Q: The target is the tail terminator from Caudoviricetes, with this sequence: MSRAALFNALIADATLNGYGINSNTVFHNWSKEERPTNGTAFAILRWEDEAKPLWGSEPERGPRNLTAWVHYPIELSNDFNKVTRVLDRMDDVLRGLRDVAGNDGYKLSFVQLGGRSPDLVDDGFNTITRHASYQIYSVPSI

The starting minibinder is: DLERLFSRYVYLAARNRLSDGEFDEFKRIAEEFVRRGESSKDPIARANGRNLADYYDYLRERRARQ

In silico complex, binder last:
């Protein structure tokens, strides 16, 4: 599965970097690193359990589900448009990916968009937040 | 049904080589997803259908270069 290809695409995007989303502010859900809850926007990638393979598909080609959370410290802004613009750009970056190689023996073939949560407040992080779902399709590399 | 059609799309998209007949089938499936997305009131369904057609176009162009 091509988690690296997706992660690298997000941290490399100049527009997302301008919003504060970069290699220091994108985290996997299992990461023990402290989130920058008082300094900048940040994103948390939650990789869900592998979805059941589609009928007629090889198992490794079934989708992996990703839930991406975008957080914005309330002390910086309570304007949810700042969260939504990050998610809008993430949609564009991810759905534009075509056969992107990962460093894990797989390449990311394409991404399908899922839905988005409502506007939320995270009391634990003291952030405004919203999450988006994606289905990530990948194949073995050559 | 739609789930079975999508499974066929994914299977064909993942193959390294397709016969001309298989590639024609793949094209027809992509066009069907565009038609279904265009008739949907759900903007996600429309975007996803367009994306399946765009990925088909990418694979068609890649195949032609090889």

A: All structures and outcomes here are computed predictions, not experimental measurements.

Q: The first step is I44A, in the binder's third helix, where Ile44 rests against the target's Leu113. What happens?

A: Predicted affinity falls. Ala44 hardly reaches Leu113, and binder Ser7 loses its contacts with target Trp55. Alanine is probably too short to cover the leucine.

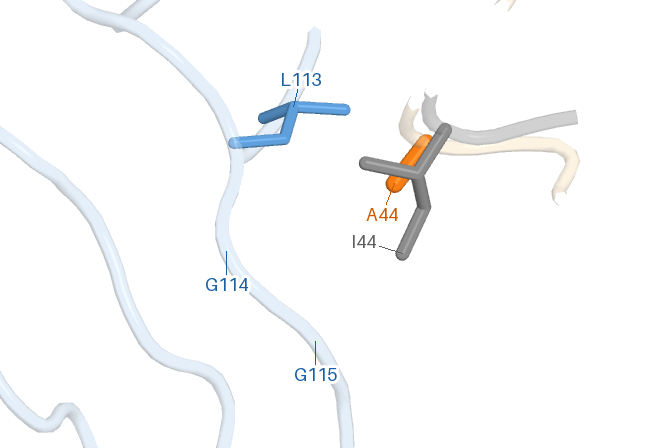
I44A beside target Leu113, Gly114 and Gly115, with the old side chain gray, the new one orange and target residues blue. Dashes in these pictures mark polar contacts in a single prediction; the text counts only contacts that most of the models share.

Q: What about D54Y/Y58E? Asp54 grazes target Arg98, while Tyr58 lies against Arg98 and hydrogen-bonds to neighboring Asp99.

A: The calculation strongly disfavors the pair and gives no reliable binding mode. Glu58 may be repelled by Asp99, but the two mutations' effects cannot be separated.

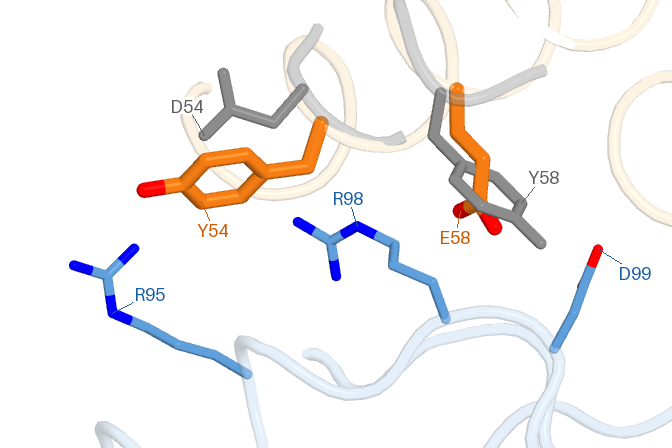
D54Y/Y58E laid onto the earlier pose, with target Arg95, Arg98 and Asp99.

Q: I44F/L52D changes Ile44, on target Leu113, and Leu52, on target Phe110 and Gln112. How does it fare?

A: It is a far poorer predicted binder, with no dependable placement. Burying a charge against Phe110 is a plausible cause, though the bulkier Phe44 could contribute.

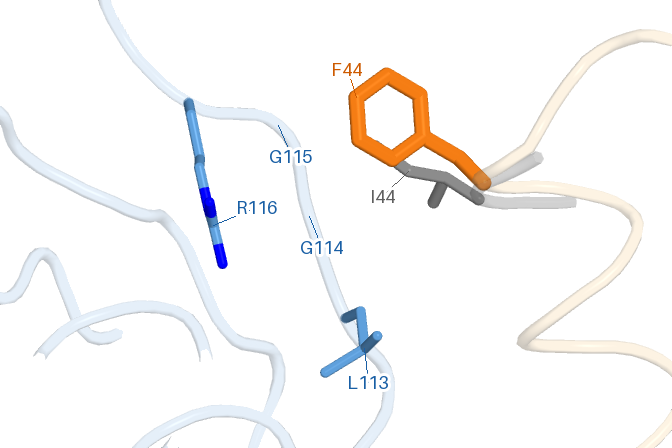
I44F laid onto the earlier pose, near target Leu113, Gly114, Gly115 and Arg116.

Q: And L52F alone, at that same contact with Phe110 and Gln112?

A: Predicted affinity falls steeply, and the complex is again uncertain. Phenylalanine is still hydrophobic, so size or shape seems to matter here.

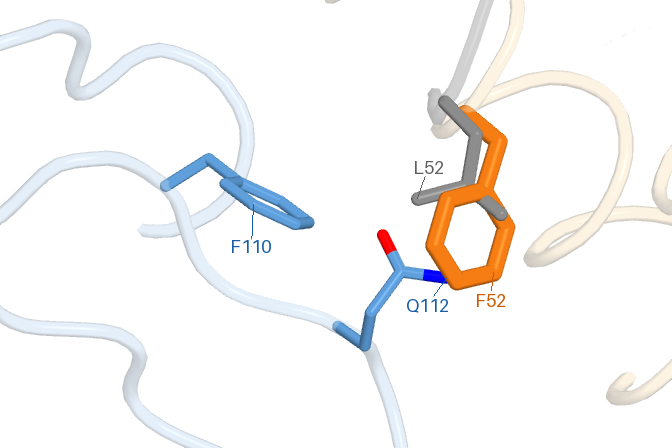
L52F beside target Phe110 and Gln112.

Q: Binder Asn51 touches the target's Arg95 and hydrogen-bonds to its Arg98 and Val111 backbone. What does N51Q do?

A: It is expected to reduce affinity. Gln51 bonds to the backbones of Arg95 and Val111 but loses the bond to Arg98. The shorter amide apparently suits the spacing better.

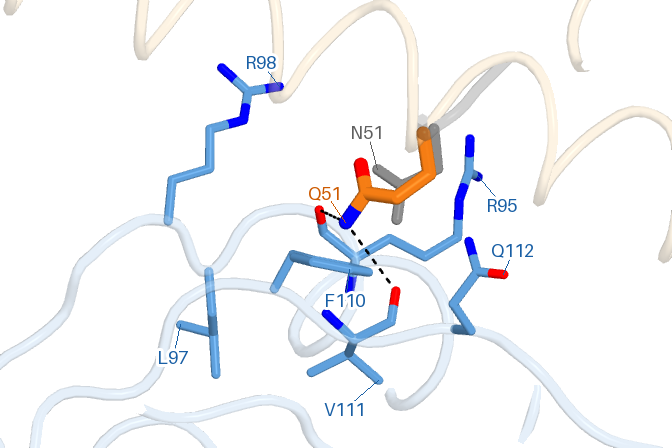
N51Q among target Arg95, Arg98, Val111 and Gln112.

Q: R15L alters a binder loop residue with no steady target contact. Does it matter?

A: The calculation favors it, and it enters the working design. Leu15 only brushes target Arg61 and Val139. Elsewhere, binder Tyr9 gains packing and a hydrogen bond with target Tyr137, and binder Tyr11 meets target Trp55, while some other contacts disappear. Removing a positive charge near Arg61 may help.

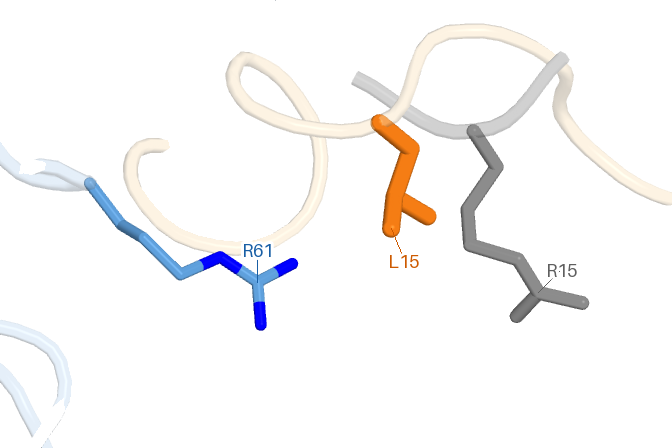
R15L near target Arg61.

Q: Tyr9, in the binder's first helix, now touches target Phe110 as well as Tyr137. What follows from Y9L?

A: It is predicted to be very damaging. Leu9 makes no lasting target contact, which suggests that the position needs the reach of the aromatic side chain.

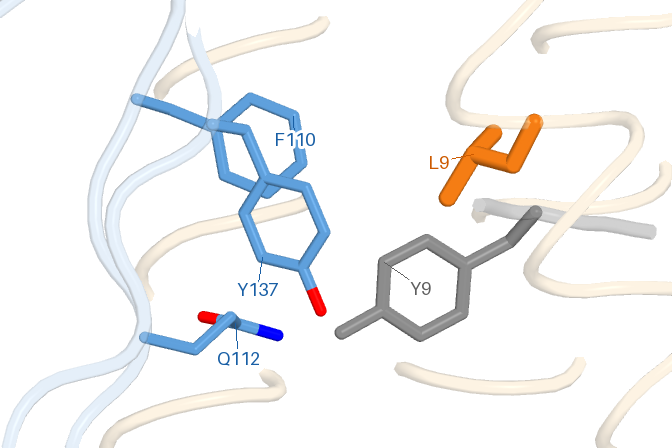
Y9L with target Phe110, Gln112 and Tyr137.

Q: Next is N48R/Y55F. Asn48 packs and hydrogen-bonds with target Gln112 and Leu113, and Tyr55 lies across target Arg98, Ser109 and Phe110. What is the result?

A: The pair is predicted to be tolerated, with about the same affinity, so the working design stays unchanged. Arg48 keeps the same contacts, and Phe55 retains Arg98 and Phe110. The binder shifts, with its Ser7 and Val10 taking over Tyr9's partners, which may balance the losses.

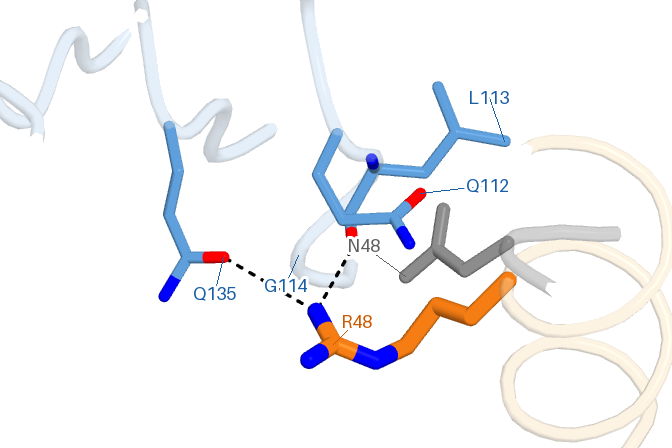
N48R beside target Gln112, Leu113, Gly114 and Gln135.

Q: Leu59, in the binder's third helix, has no consistent partner on the target. How about L59K?

A: Predicted affinity rises, and the mutation is carried forward. Lys59 forms a salt bridge with target Asp99, the likely source of the gain. The pose also shifts, bringing binder Phe6 against target Phe110, Gln112 and Tyr137, while binder Tyr9 leaves Tyr137.

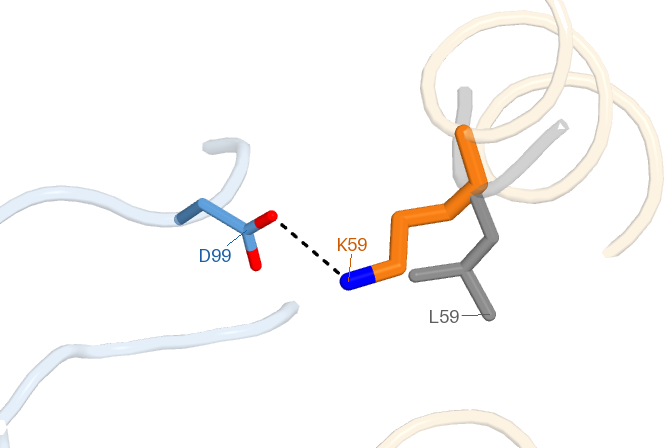
L59K beside target Asp99.

Q: What of R50K/Y55W? Arg50 skims target Arg95, while Tyr55 covers target Arg98, Ser109 and Phe110 and hydrogen-bonds to Asp99.

A: This step is heavily disfavored by the calculation, leaving no trustworthy pose. Tryptophan may be too large for the site, although the effect of Lys50 is not isolated.

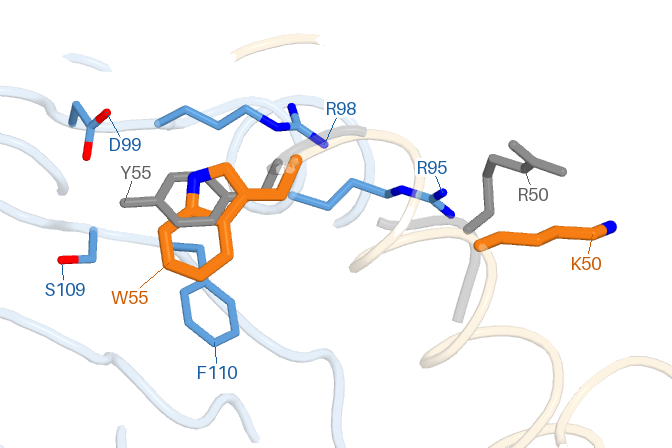
R50K/Y55W with target Arg95, Arg98, Asp99, Ser109 and Phe110.

Q: Binder Ser7 now only just reaches target Pro59. What does S7M bring?

A: A poorer predicted binder. Met7 settles against target Trp55, while binder Ile44 loses contact with target Gly114. These changes do not clearly explain the decline.

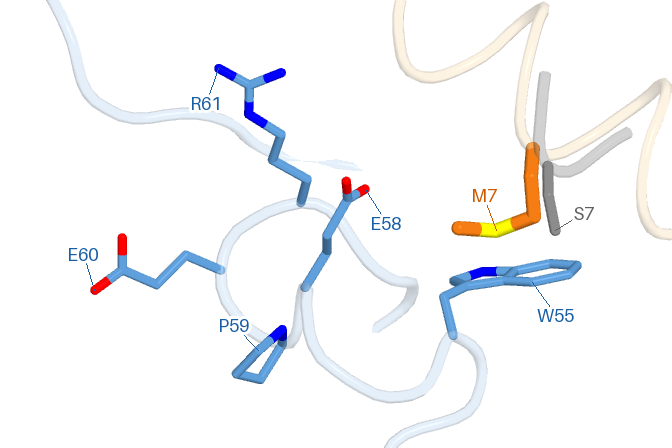
S7M near target Trp55, Glu58, Pro59, Glu60 and Arg61.

Q: L52A shortens the leucine that sits on target Phe110 and Gln112. How does that go?

A: It is expected to reduce affinity greatly, and no convincing complex emerges. Alanine probably leaves a gap. With phenylalanine also disfavored, the site appears to need a closely fitted side chain.

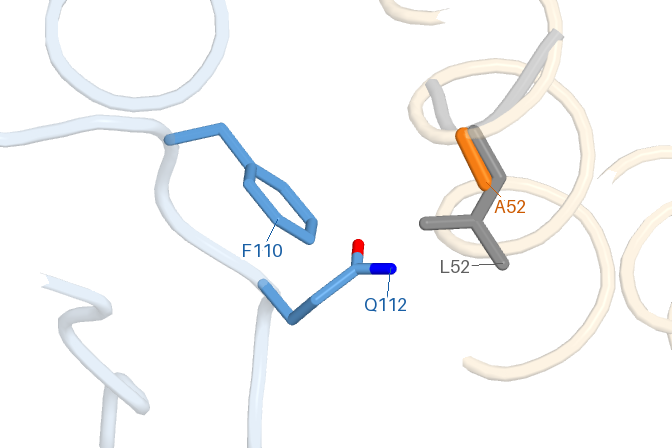
L52A beside target Phe110 and Gln112.

Q: And A14K, where the binder's first helix lightly touches target Val139?

A: Predicted affinity drops sharply, and the binder cannot be placed with confidence. Lysine's bulk or charge may be unwelcome, but alanine's slight contact offers little explanation.

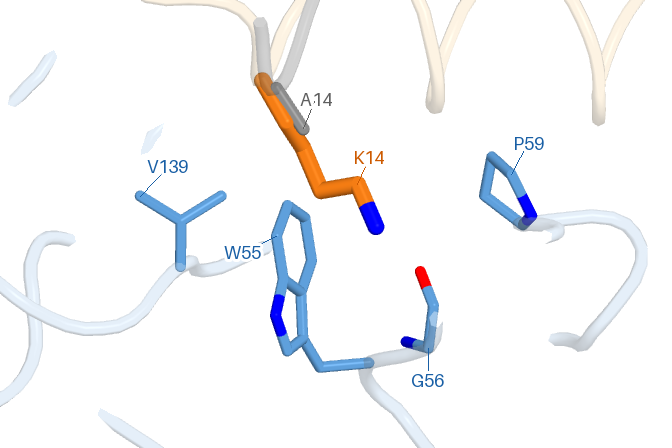
A14K laid onto the earlier pose, with target Trp55, Gly56, Pro59 and Val139.

Q: In N16R/F33I, loop residue Asn16 grazes target Ile142, and Phe33, in the binder's second helix, has no stable target contact. What is predicted?

A: The pair is predicted to be highly damaging. Arg16 still only grazes Ile142, and Ile33 gains no partner, so their contacts do not account for it. Replacing Phe33 might disturb the binder's own fold.

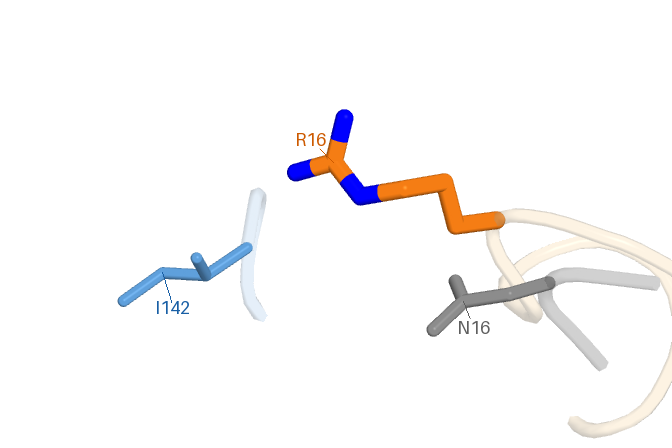
N16R near target Ile142.

Q: What about N51Q/D54L? Asn51 bonds to the target's Arg98 and Val111 backbone, and Asp54 now has a salt bridge with Arg98.

A: The calculation strongly disfavors it, with no reliable pose. N51Q alone is less harmful in the starting design, so losing the salt bridge plausibly adds to the cost.

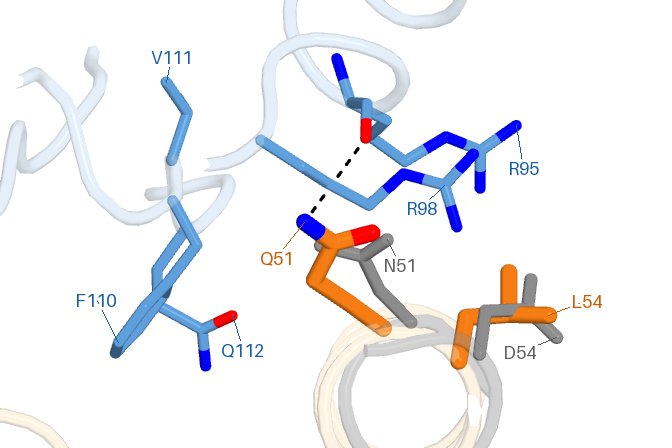
N51Q/D54L with target Arg95, Arg98, Val111 and Gln112.

Q: A47E/D54E changes Ala47, in faint contact with target Arg95 and Leu113, and that same salt-bridging Asp54. How does it compare?

A: It is predicted to be advantageous and becomes the working design. Glu47 lies against Arg95 and forms a salt bridge with it, while Glu54 bridges to both Arg95 and Arg98. Binder Arg62 loses its bridge to target Asp99, but also its closeness to the target's like-charged Lys107. Glutamate's reach probably suits the two target arginines, though neither mutation can be credited alone.

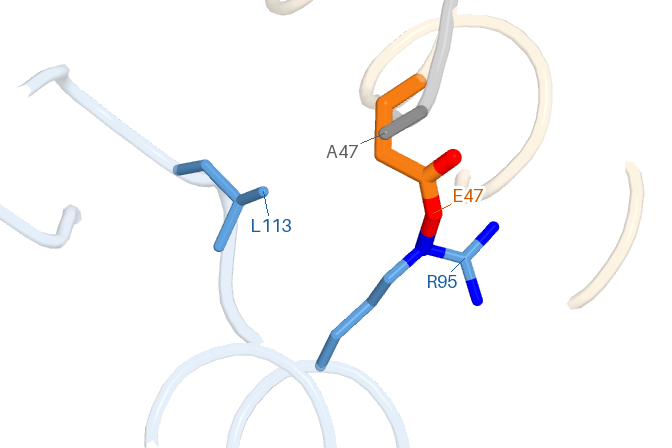
A47E beside target Arg95 and Leu113.

Q: In this background, binder Tyr9 rests only on target Phe110. What does Y9L do here?

A: Predicted affinity again falls a long way. Leu9 has no steady partner, and binder Asn51 loses hydrogen bonds to target Arg98 and Gln112. The ring seems important even without a bond to target Tyr137.

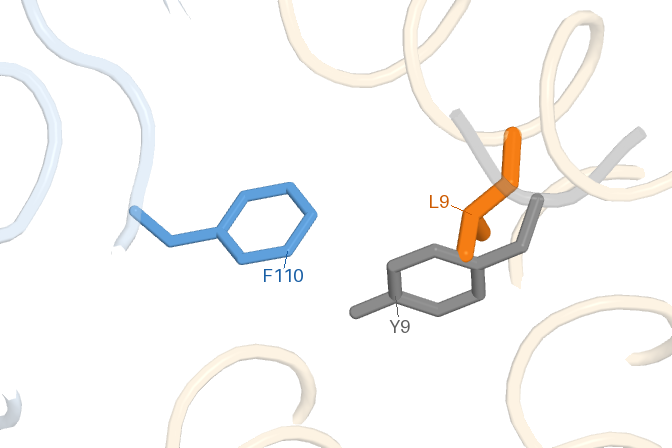
Y9L beside target Phe110.

Q: Which design comes out best overall?

A: The one carrying R15L/A47E/D54E/L59K, a far better predicted binder than the start, with a confidently modelled interface: DLERLFSRYVYLAALNRLSDGEFDEFKRIAEEFVRRGESSKDPIARENGRNLAEYYDYKRERRARQ

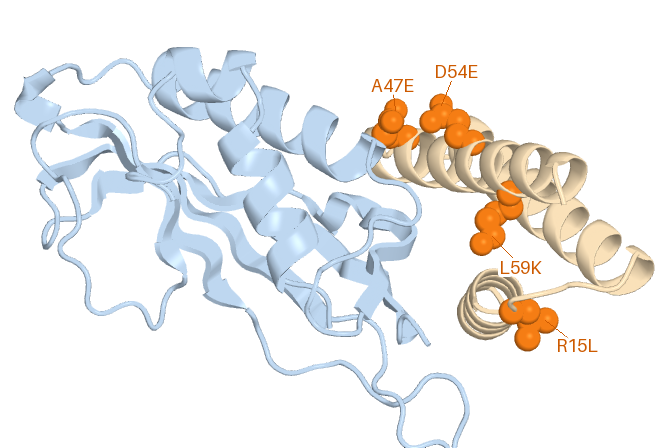
The final complex, with the target pale blue, the binder pale orange and the side chains changed by R15L/A47E/D54E/L59K as orange spheres.

Q: What does this target want from a binder?

A: The predictions favor fitted hydrophobic packing bordered by complementary charges. Target Phe110 is surrounded by the binder's aromatic Phe6, Tyr9 and Tyr55 and by Leu52. Binder Val10 and Tyr11 cover target Trp55, and binder Ile44 covers target Leu113. The binder's Asn48 and Asn51 hydrogen-bond to the backbone of the target's strand, with the short amide preferred at 51 and arginine tolerated at 48 alongside Y55F.

Around that core, the calculation favors glutamates at binder positions 47 and 54 facing target Arg95 and Arg98, and lysine at 59 facing target Asp99. Binder Tyr58 stays against Arg98 and Asp99, and leucine is preferred to arginine at binder position 15.

The predictions argue against swapping the binder's Tyr9 ring for leucine, shrinking or enlarging Leu52, trimming Ile44, and placing methionine at 7 or lysine at 14. Tryptophan at 55, glutamate at 58 and loss of the acid at 54 also look unfavorable, though that evidence comes only from paired mutations.